Scientist: A methionine near the end of a helix sits at the heart of this site, on an Asp23/Gls24 family envelope stress response protein from Exiguobacterium.

The target sequence is MPYENGMHSTEGDVNVSRHVVEMIAAVAVKETKHVSFTQEDTKLSERALMKHVKVDESDEGITINLSLYIAYGQSIIKTVTAVQERITQDMDTMLAMTPRSVNVKVVGIQL

The starting antibody Fv is VH: QVQLVQSGAEVKKPGSSVKVSCKASGYTFTSANIHWVRQAPGQGLEWMGVILPKYGVADYNQRFKGRVTITADESTSTAYMELSSLRSEDTAVYYCARVLEGSTEAAYWGQGTLVTVSS VL: DIVMTQTPLSLSVTPGQPASISCRSSRSLVNSKGKNQLHWYLQKPGQSPQLLIYKASNRFIGVPDRFSGSGSGTDFTLKISRVEAEDVGVYYCSQTLNYPLTFGQGTKLEIK

Predicted starting complex, target first:
């Protein structure tokens, strides 16, 4: 069963290039345990991982959309929350920005 | 001790390009963003863009419309700014500046590089 | 773009007297953590800019305590309690809330 969850903020300004946000999110996922963009354990470059991040920009802020695999036996809620919190923290640290939302769709289990 | 040392002054013809270097020392190069700021003679400060060395990505002031390329070489701890299709109004002192770690404000500035564009 | 407006653009001060510089932004500079992304720089003649005050009111290391910053949201002030000869130069406010980063026009401080 796919799991979907969004983490939202009511505060965010948009004025950064899409590729910067994509890279920050991709690295955050890469560095978070028990989560992957792919079902098999492949070692994609950071630039290749950017292609798995969908960023939407509007006057109301930045929305980050991810489709992720979760490692077998791991808590989906804890793992998804860890990804959302890491992306939010890294955007604040590096850009002084907060995304409007970080939405995660769990599309499968990584065996 | 954080230090940013820039390449020397350059004189350029209109239509050419310039590439200014900024060698960083005294810290872990990927731990802080580096900004590029220019100042035309007798004028204020103008932000050109930023490199995020941890990620190898840059972002730019749209006023330059793709004439600016900012890069970093981690192996030499050096940031670069290249400005193409030079015009006389690009005559300025160009600065690199490093932010405080985990922050956005520029705290450590290079000495500046004068670029003069004239016929 | 966030427009930063400084006043005055020039001031001439007798040594030992106070000085005050105002910076107004076209929108609030408070980020999601409640911090003002407003900073003050001094550019002495012939030198690179140097950071004085960050996040509206924090003195950077080595900056004398005669410098203070205040304000929040859209209106900010830099004060020098007693101007010294070494304070001569151009003062800039700067915002780091949004790209492009922007600066005020500068305030030239001179000794009379």
């Amino acid at each position: 069963m796919p799991y979907e969850n969004g983490m939202h903020s009511t505060e965010g300004d948009v004025n950064v290039s899409r590729h910067v946000v994509e890279m920050i999110a991709a690295v955050a996922v890469k560095e978070t345990k028990h989560v992957s963009f792919t079902q098999e354990d492949t070692k994609l470059s950071e630039r290749a991982l950017m292609k798995h991040v969908k960023v939407d920009e509007s006057d109301e802020g930045i929305t980050i959309n991810l489709s992720l695999y979760i490692a077998y036996g791991q808590s989906i809620i804890k793992t998804v929350t860890a990804v959302q919190e890491r992306i939010t923290q890294d955007m604040d640290t590096m850009l002084a920005m907060t995304p409007r939302s970080v939405n995660v769709k769990v599309v499968g289990i990584q065996l | 001790q954080v230090q940013l040392v820039q390449s020397g002054a350059e004189v350029k013809k209109p239509g050419s390009s310039v590439k200014v270097s900024c060698k960083a020392s005294g810290y872990t190069f990927t731990s802080a963003n580096i900004h590029w700021v220019r100042q035309a003679p007798g004028q204020g400060l103008e932000w050109m863009g930023v490199i995020l060395p941890k990620y190898g990505v840059a972002d730019y002031n749209q006023r330059f419309k793709g004439r600016v390329t900012i890069t970093a070489d981690e192996s030499t701890s050096t940031a670069y700014m290249e400005l193409s299709s030079l015009r006389s109004e690009d005559t300025a002192v160009y600065y690199c500046a490093r932010v405080l770690e985990g922050s956005t404000e520029a705290a450590y500035w290079g000495q500046g590089t004068l670029v003069t564009v004239s016929s | 773009d966030i427009v930063m407006t400084q006043t005055p653009l020039s001031l001439s001060v007798t040594p030992g007297q106070p000085a005050s510089i105002s910076c107004r932004s076209s929108r609030s500079l408070v980020n999601s953590k409640g911090k003002n992304q407003l900073h003050w720089y001094l550019q002495k003649p012939g030198q690179s800019p140097q950071l004085l005050i960050y996040k509206a009111s924090n003195r950077f290391i080595g900056v004398p305590d005669r410098f203070s910053g205040s304000g929040s949201g859209t209106d900010f002030t830099l004060k020098i309690s007693r101007v010294e000869a070494e304070d001569v130069g151009v003062y800039y406010c700067s915002q780091t809330l949004n790209y492009p980063l922007t600066f005020g026009q500068g305030t030239k401080l001179e000794i009379k």

How far can we trust what follows?

Colleague: Structures and outcomes alike are computed, and no experiment supports them. That methionine is Met94. Antibody residues carry VH or VL and are numbered sequentially along each chain; all others are the target's. Each variant is compared with the baseline, the best design so far.

Scientist: What about methionine in place of VH Leu52, which grazes Val20, Ile24, Met94 and Leu95, and leucine in place of VH Tyr55, which lies against Met23, Ile24, Val27 and Met94?

Colleague: That comes out far behind in the prediction. VH Met52 rests on Val20, VH Leu55 misses Val27, and VH Asn33 loses its hydrogen bond to the Met94 backbone. Leucine may cover this hydrophobic patch less well than a ring.

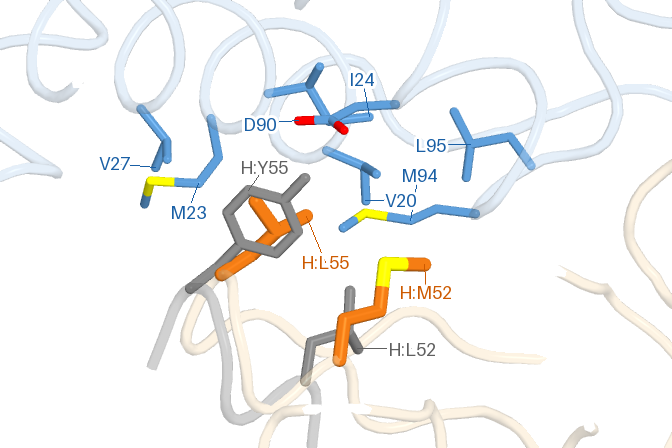
Leucine at VH 55 and methionine at VH 52 near Val20, Met23, Ile24, Val27 and Met94, with old side chains gray, new ones orange and target residues blue. Each close-up shows one of several predicted models, with close polar atoms joined by dashes; the text counts only contacts that most of the models share.

Scientist: And isoleucine in place of VH Lys54, near the like-charged Arg86, with leucine in place of VL Asn98, which touches Asp13?

Colleague: The pair is predicted to diminish binding. VH Ile54 only brushes Met94, and VL Leu98 only brushes Asn15. Removing the repulsion apparently doesn't make up for the lost Asp13 contact.

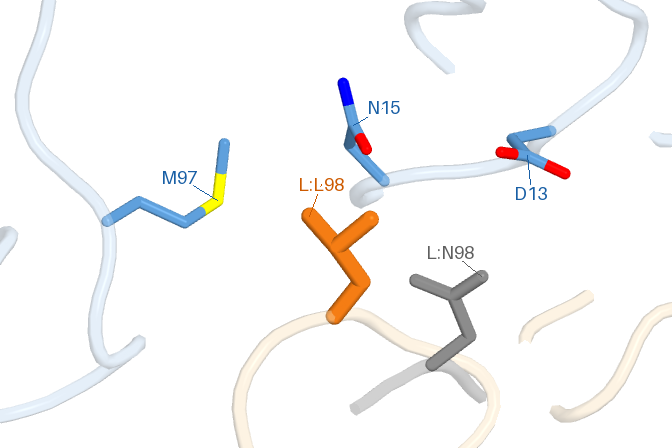
Leucine at VL 98, with Asp13, Asn15 and Met97.

Scientist: Suppose we put arginine in place of VH Asn33, the partner of the Met94 backbone, and methionine in place of VH Tyr55 on its hydrophobic patch.

Colleague: Expect a much weaker binder. Both keep the old contacts, and VH Arg33 adds Leu95, but the antibody shifts, gaining Thr93 while losing contacts with Val20, Ala96 and Thr98. The long arginine may not fit the original pose.

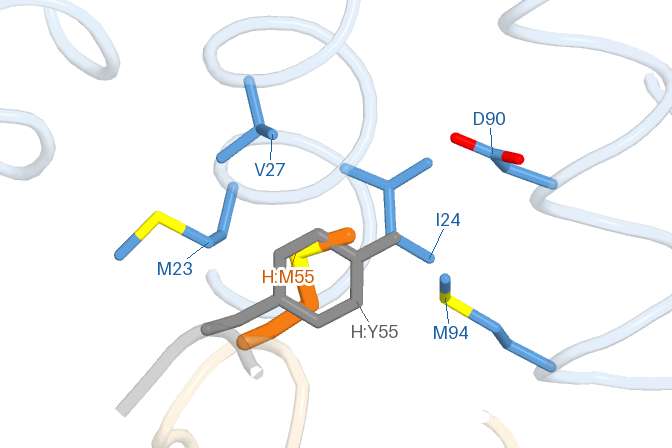
Methionine at VH 55, with Met23, Ile24, Val27, Asp90 and Met94.

Scientist: How about serine in place of VL Thr96 and arginine in place of VL Pro100? The old residues just graze Ala96 and Asn15, respectively.

Colleague: This comes out ahead in the prediction and becomes the baseline. VL Ser96 has no lasting contact, but VL Arg100 hydrogen-bonds to Ser17 and the Asn15 backbone. The pose moves, letting VH Lys54 form a salt bridge with Glu31. Arginine's reach and donor groups plausibly suit this polar loop, though the replacements aren't separated.

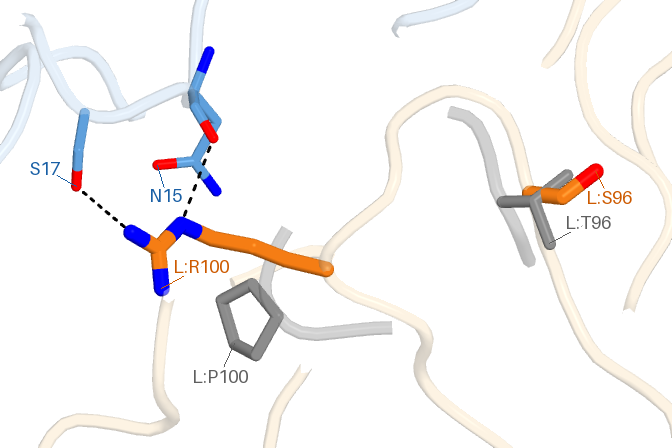
Arginine at VL 100 and serine at VL 96, with Asn15 and Ser17 and the old binder overlaid on the new pose.

Scientist: Take proline in place of VH Ala58, whose backbone bonds to His19, and arginine in place of VL Tyr99, which sits against Val16, Val20 and Leu95.

Colleague: Predicted binding diminishes sharply. The His19 bond goes, VL Arg99 misses Val16, and the shifted pose sheds bonds to Asn15 and Ser17. Proline lacks a backbone NH, and a charge probably sits poorly among hydrophobic side chains.

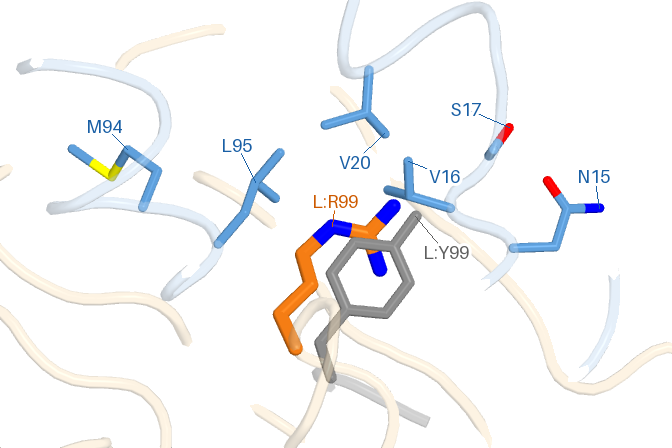
Arginine at VL 99, with Asn15, Val16, Ser17, Val20, Met94 and Leu95.

Scientist: What of tyrosine in place of VH Thr30, which skims Met94, and asparagine in place of VH Asp59, which hydrogen-bonds to Ser17's side chain and backbone?

Colleague: It falls far behind in the prediction. No reliable arrangement of the complex emerges, so there are no new contacts to interpret. Losing the carboxylate that holds Ser17 is one possible cause.

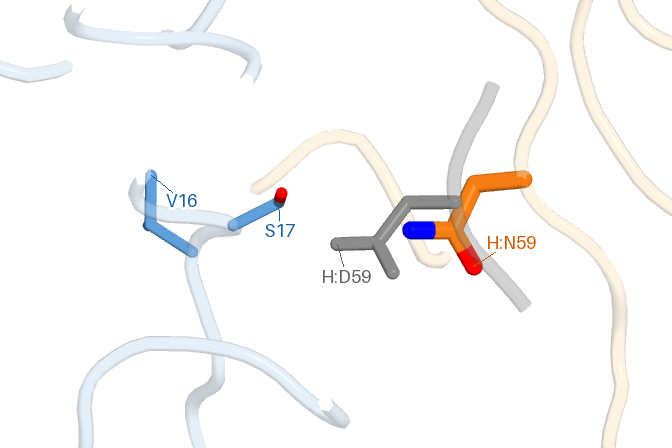
Asparagine at VH 59, with Val16 and Ser17.

Scientist: And asparagine in place of VL Arg27, which bonds to the Gly12 backbone, plus glutamine in place of VL Asn98, now lightly touching Asn15 and Leu95?

Colleague: Predicted binding is about unchanged, so the baseline stays. VL Gln98 bonds to Asn15, while VL Asn27 has no stable contact and VL Ser32 releases Thr98. Gain and losses may cancel.

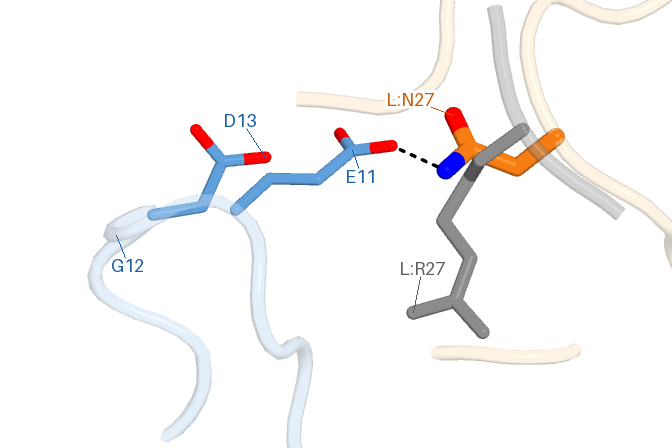
Asparagine at VL 27, with Glu11, Gly12 and Asp13.

Scientist: Consider valine in place of VH Tyr55, on the patch around Met94, and threonine in place of VH Asp59, the partner of Ser17.

Colleague: That is expected to be a far weaker binder. VH Val55 still reaches the patch in a shifted pose, but VH Thr59 merely brushes Val20, and VL Arg100 also loses Ser17. Leaving that serine unpartnered looks costly.

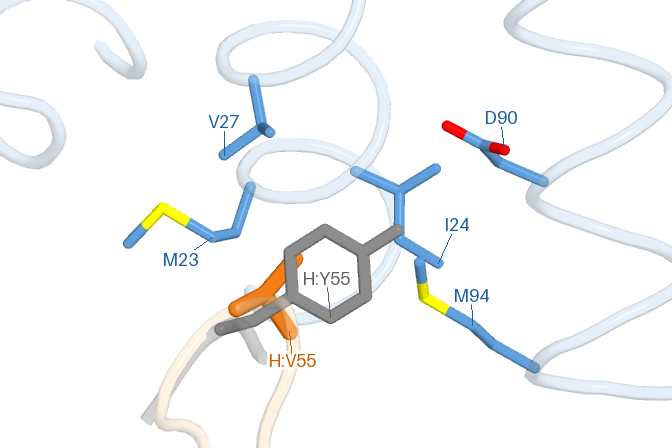
Valine at VH 55, with Met23, Ile24, Val27, Asp90 and Met94.

Scientist: At those same contacts, what about phenylalanine in place of VH Tyr55 and asparagine in place of VH Asp59?

Colleague: The variant comes out far behind in the prediction. VH Phe55 keeps the packing and touches Asp90. VH Asn59 holds Ser17's side chain but not its backbone, and VL Arg100 lets go of it. Aspartate, with both oxygens accepting hydrogen bonds, seems the better match, though the missing tyrosine hydroxyl could contribute.

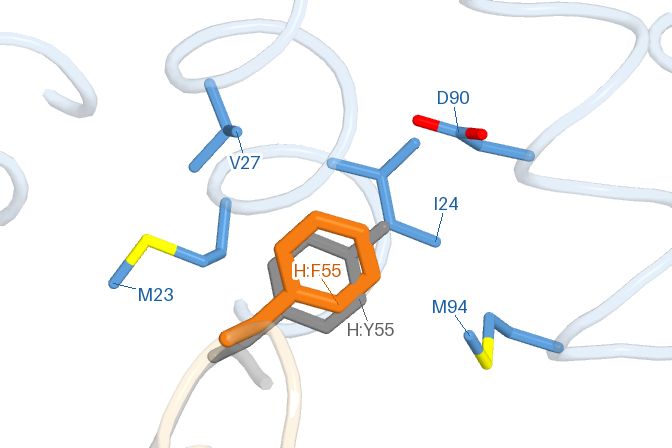
Phenylalanine at VH 55, with Met23, Ile24, Val27, Asp90 and Met94.

Scientist: Then tyrosine in place of VH Lys54, which pairs with Glu31 but lies near Arg86, and arginine in place of VL Gln37, which has no stable contact?

Colleague: Together they are predicted to boost binding, and both enter the baseline. VH Tyr54 rests against Glu31 and hydrogen-bonds to it, while VL Arg37 grazes Ala96. VH Tyr55 gains a bond to Asp90, and VL Asn98 meets Val16. A neutral ring may help by engaging Glu31 without repelling Arg86.

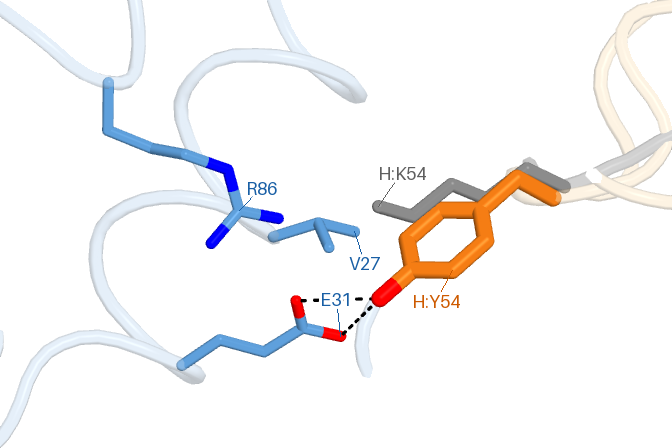
Tyrosine at VH 54, with Val27, Glu31 and Arg86.

Scientist: What happens with tyrosine in place of VH Asn33, now only brushing Met94, and valine in place of VH Glu101, which has no lasting contact?

Colleague: They are predicted to diminish binding greatly. VH Tyr33 packs against Met94 and bonds to its backbone, VH Val101 stays clear of the target, and VH Tyr55 loses its Asp90 bond. The contacts don't explain so large a drop.

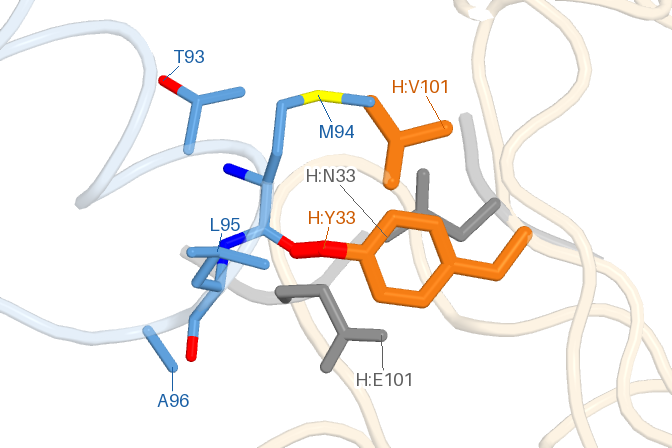
Tyrosine at VH 33 and valine at VH 101, with Thr93, Met94, Leu95 and Ala96.

Scientist: And phenylalanine in place of VH Tyr54, bonded to Glu31, with isoleucine in place of VL Tyr99, against Val16, Val20 and Leu95?

Colleague: The prediction is about level, and the baseline stands. VH Phe54 skims Val27 and Glu31, VL Ile99 keeps Val16 and Leu95, and the Asp90 bond goes. So the Glu31 and Asp90 bonds seem dispensable, and VL 99 may mainly need hydrophobic bulk.

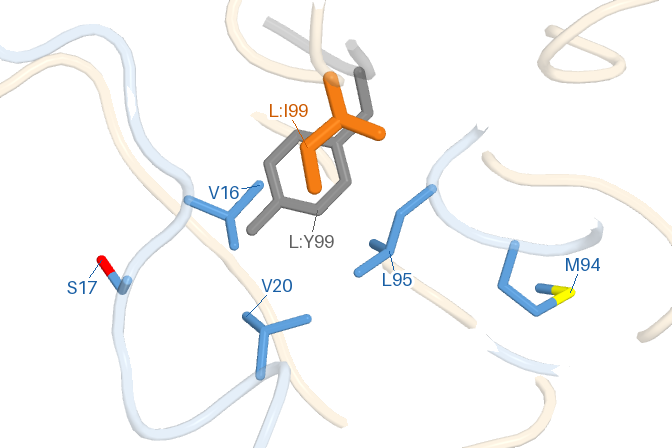
Isoleucine at VL 99, with Val16, Ser17, Val20, Met94 and Leu95.

Scientist: Suppose leucine goes in place of VH Val57, against His19 and Val20, and asparagine in place of VL Lys33, now salt-bridged to Asp92.

Colleague: The result is expected to be a weaker binder. VH Leu57 adds Met23 and VL Asn33 bonds to Thr98, but the salt bridge goes, as do this VH loop's bonds to His19, Arg47 and Asp90. The larger leucine may nudge the loop away.

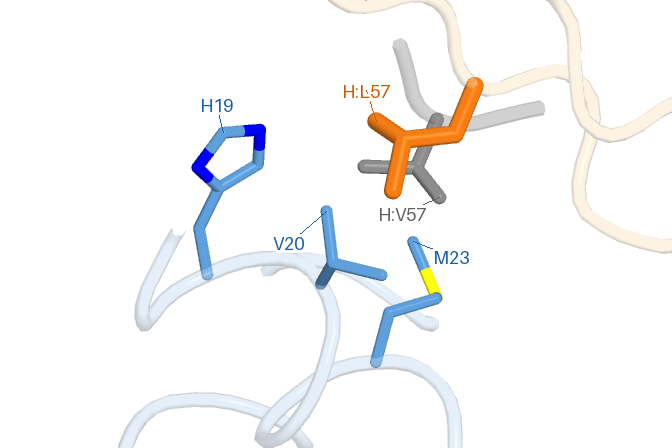
Leucine at VH 57, with His19, Val20 and Met23.

Scientist: What about lysine in place of VH Tyr54, on Glu31, and proline in place of VL Arg100, which holds Asn15 and Ser17?

Colleague: Those reversions come out far behind in the prediction. The pose shifts, VH Lys54 sits near Arg86 with no salt bridge, and VL Pro100 has no steady contact. Repulsion and lost loop bonds probably both count.

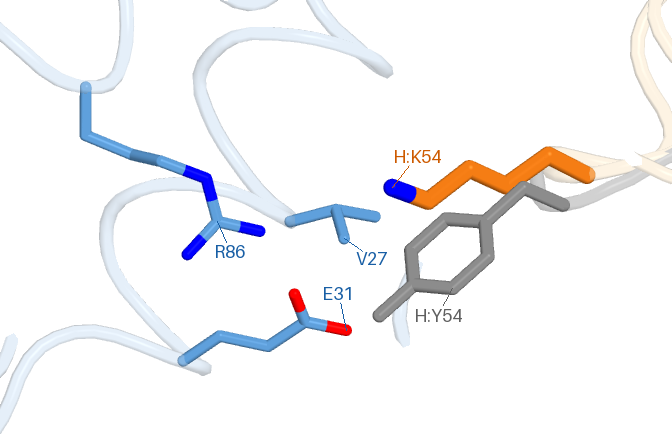
Lysine at VH 54, with Val27, Glu31 and Arg86.

Scientist: And tyrosine in place of VH Asn33, at the edge of Met94, with valine in place of VL Ser32, which hydrogen-bonds to Thr98?

Colleague: We should expect a much weaker binder. VH Tyr33 again engages Met94, while VL Val32, lacking a hydroxyl, only grazes Thr98. An earlier variant loses that bond at no net cost, whereas every variant enlarging VH 33 falls far behind. Bulk there is suspect, though never isolated.

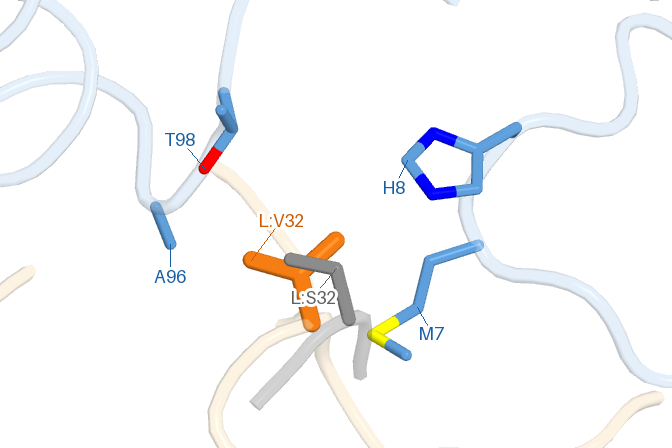
Valine at VL 32, with Met7, His8, Ala96 and Thr98.

Scientist: How about phenylalanine in place of VH Tyr55, which covers its patch and bonds to Asp90, and isoleucine in place of VH Ala58, backbone-bonded to His19?

Colleague: That is predicted to diminish binding. VH Ile58 keeps the His19 bond, but VH Phe55 loses Met23 and cannot hydrogen-bond to Asp90, and VH Gly56 releases Arg47. The loop may seat less well, despite gains elsewhere.

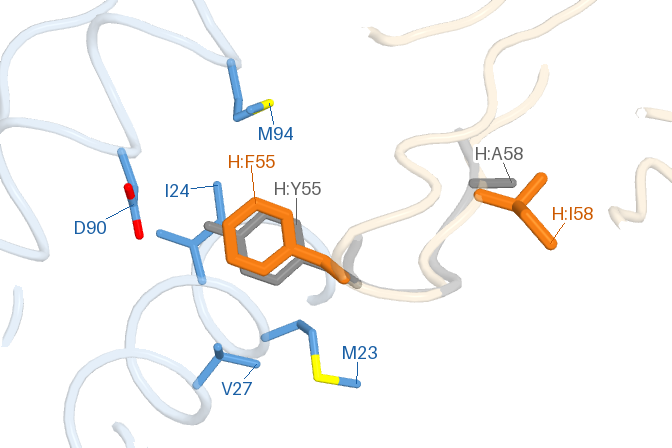
Phenylalanine at VH 55 and isoleucine at VH 58, with Met23, Ile24, Val27, Asp90 and Met94.

Scientist: And tyrosine in place of VH Ala32 with threonine in place of VH Val99, where neither old residue has a stable target contact?

Colleague: The pair comes out ahead in the prediction and joins the baseline. Neither new residue has a stable contact either, but VH Thr104 now lies against Leu95 and Ala96, and VL Asn98 bonds to the Val14 backbone. The effect is presumably indirect, perhaps through loop shape.

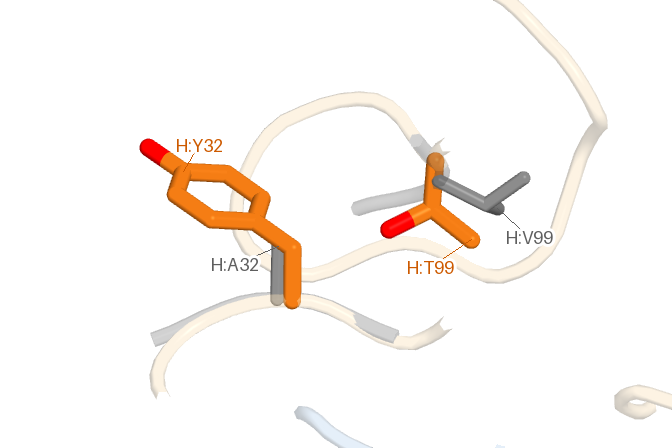
Tyrosine at VH 32 and threonine at VH 99, with no target residue close enough to draw.

Scientist: Which design is best overall?

Colleague: That one, carrying VH Tyr32, Tyr54 and Thr99 and VL Arg37, Ser96 and Arg100. It is expected to be a much stronger binder than the start, with a confidently modelled interface.

Its sequence is VH: QVQLVQSGAEVKKPGSSVKVSCKASGYTFTSYNIHWVRQAPGQGLEWMGVILPYYGVADYNQRFKGRVTITADESTSTAYMELSSLRSEDTAVYYCARTLEGSTEAAYWGQGTLVTVSS VL: DIVMTQTPLSLSVTPGQPASISCRSSRSLVNSKGKNRLHWYLQKPGQSPQLLIYKASNRFIGVPDRFSGSGSGTDFTLKISRVEAEDVGVYYCSQSLNYRLTFGQGTKLEIK

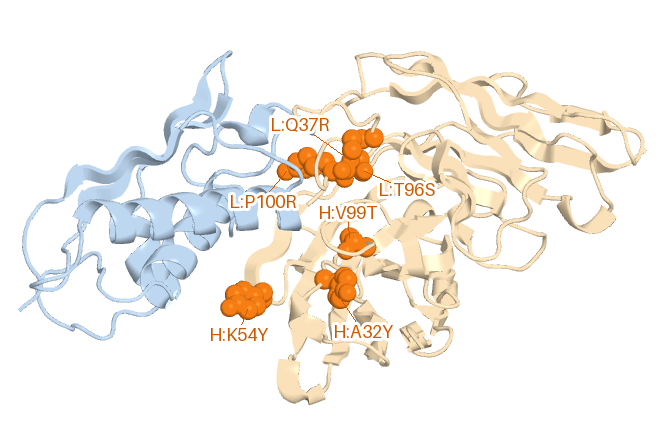
The whole final complex, target pale blue and binder pale orange, with side chains that differ from the start as orange spheres.

Scientist: So what does this target want from a binder?

Colleague: The replacements come in pairs, so individual preferences are inferences. The predictions favor hydrophobic cover on the helices: tyrosine at VH 55 over Met23, Ile24, Val27 and Met94, a compact valine at VH 57, and tyrosine or isoleucine at VL 99 against Val16 and Leu95.

Around that, they favor aspartate at VH 59 for Ser17, asparagine at VH 33 for the Met94 backbone, and a neutral aromatic ring at VH 54 beside Glu31. Arginine suits VL 100, where it ends up bonding to the Asn15 backbone and forming a salt bridge with Asp13.

They disfavor a positive charge near Arg86 or at VL 99, bulk at VH 33, proline at VH 58, and giving up VH Tyr55 or VH Asp59.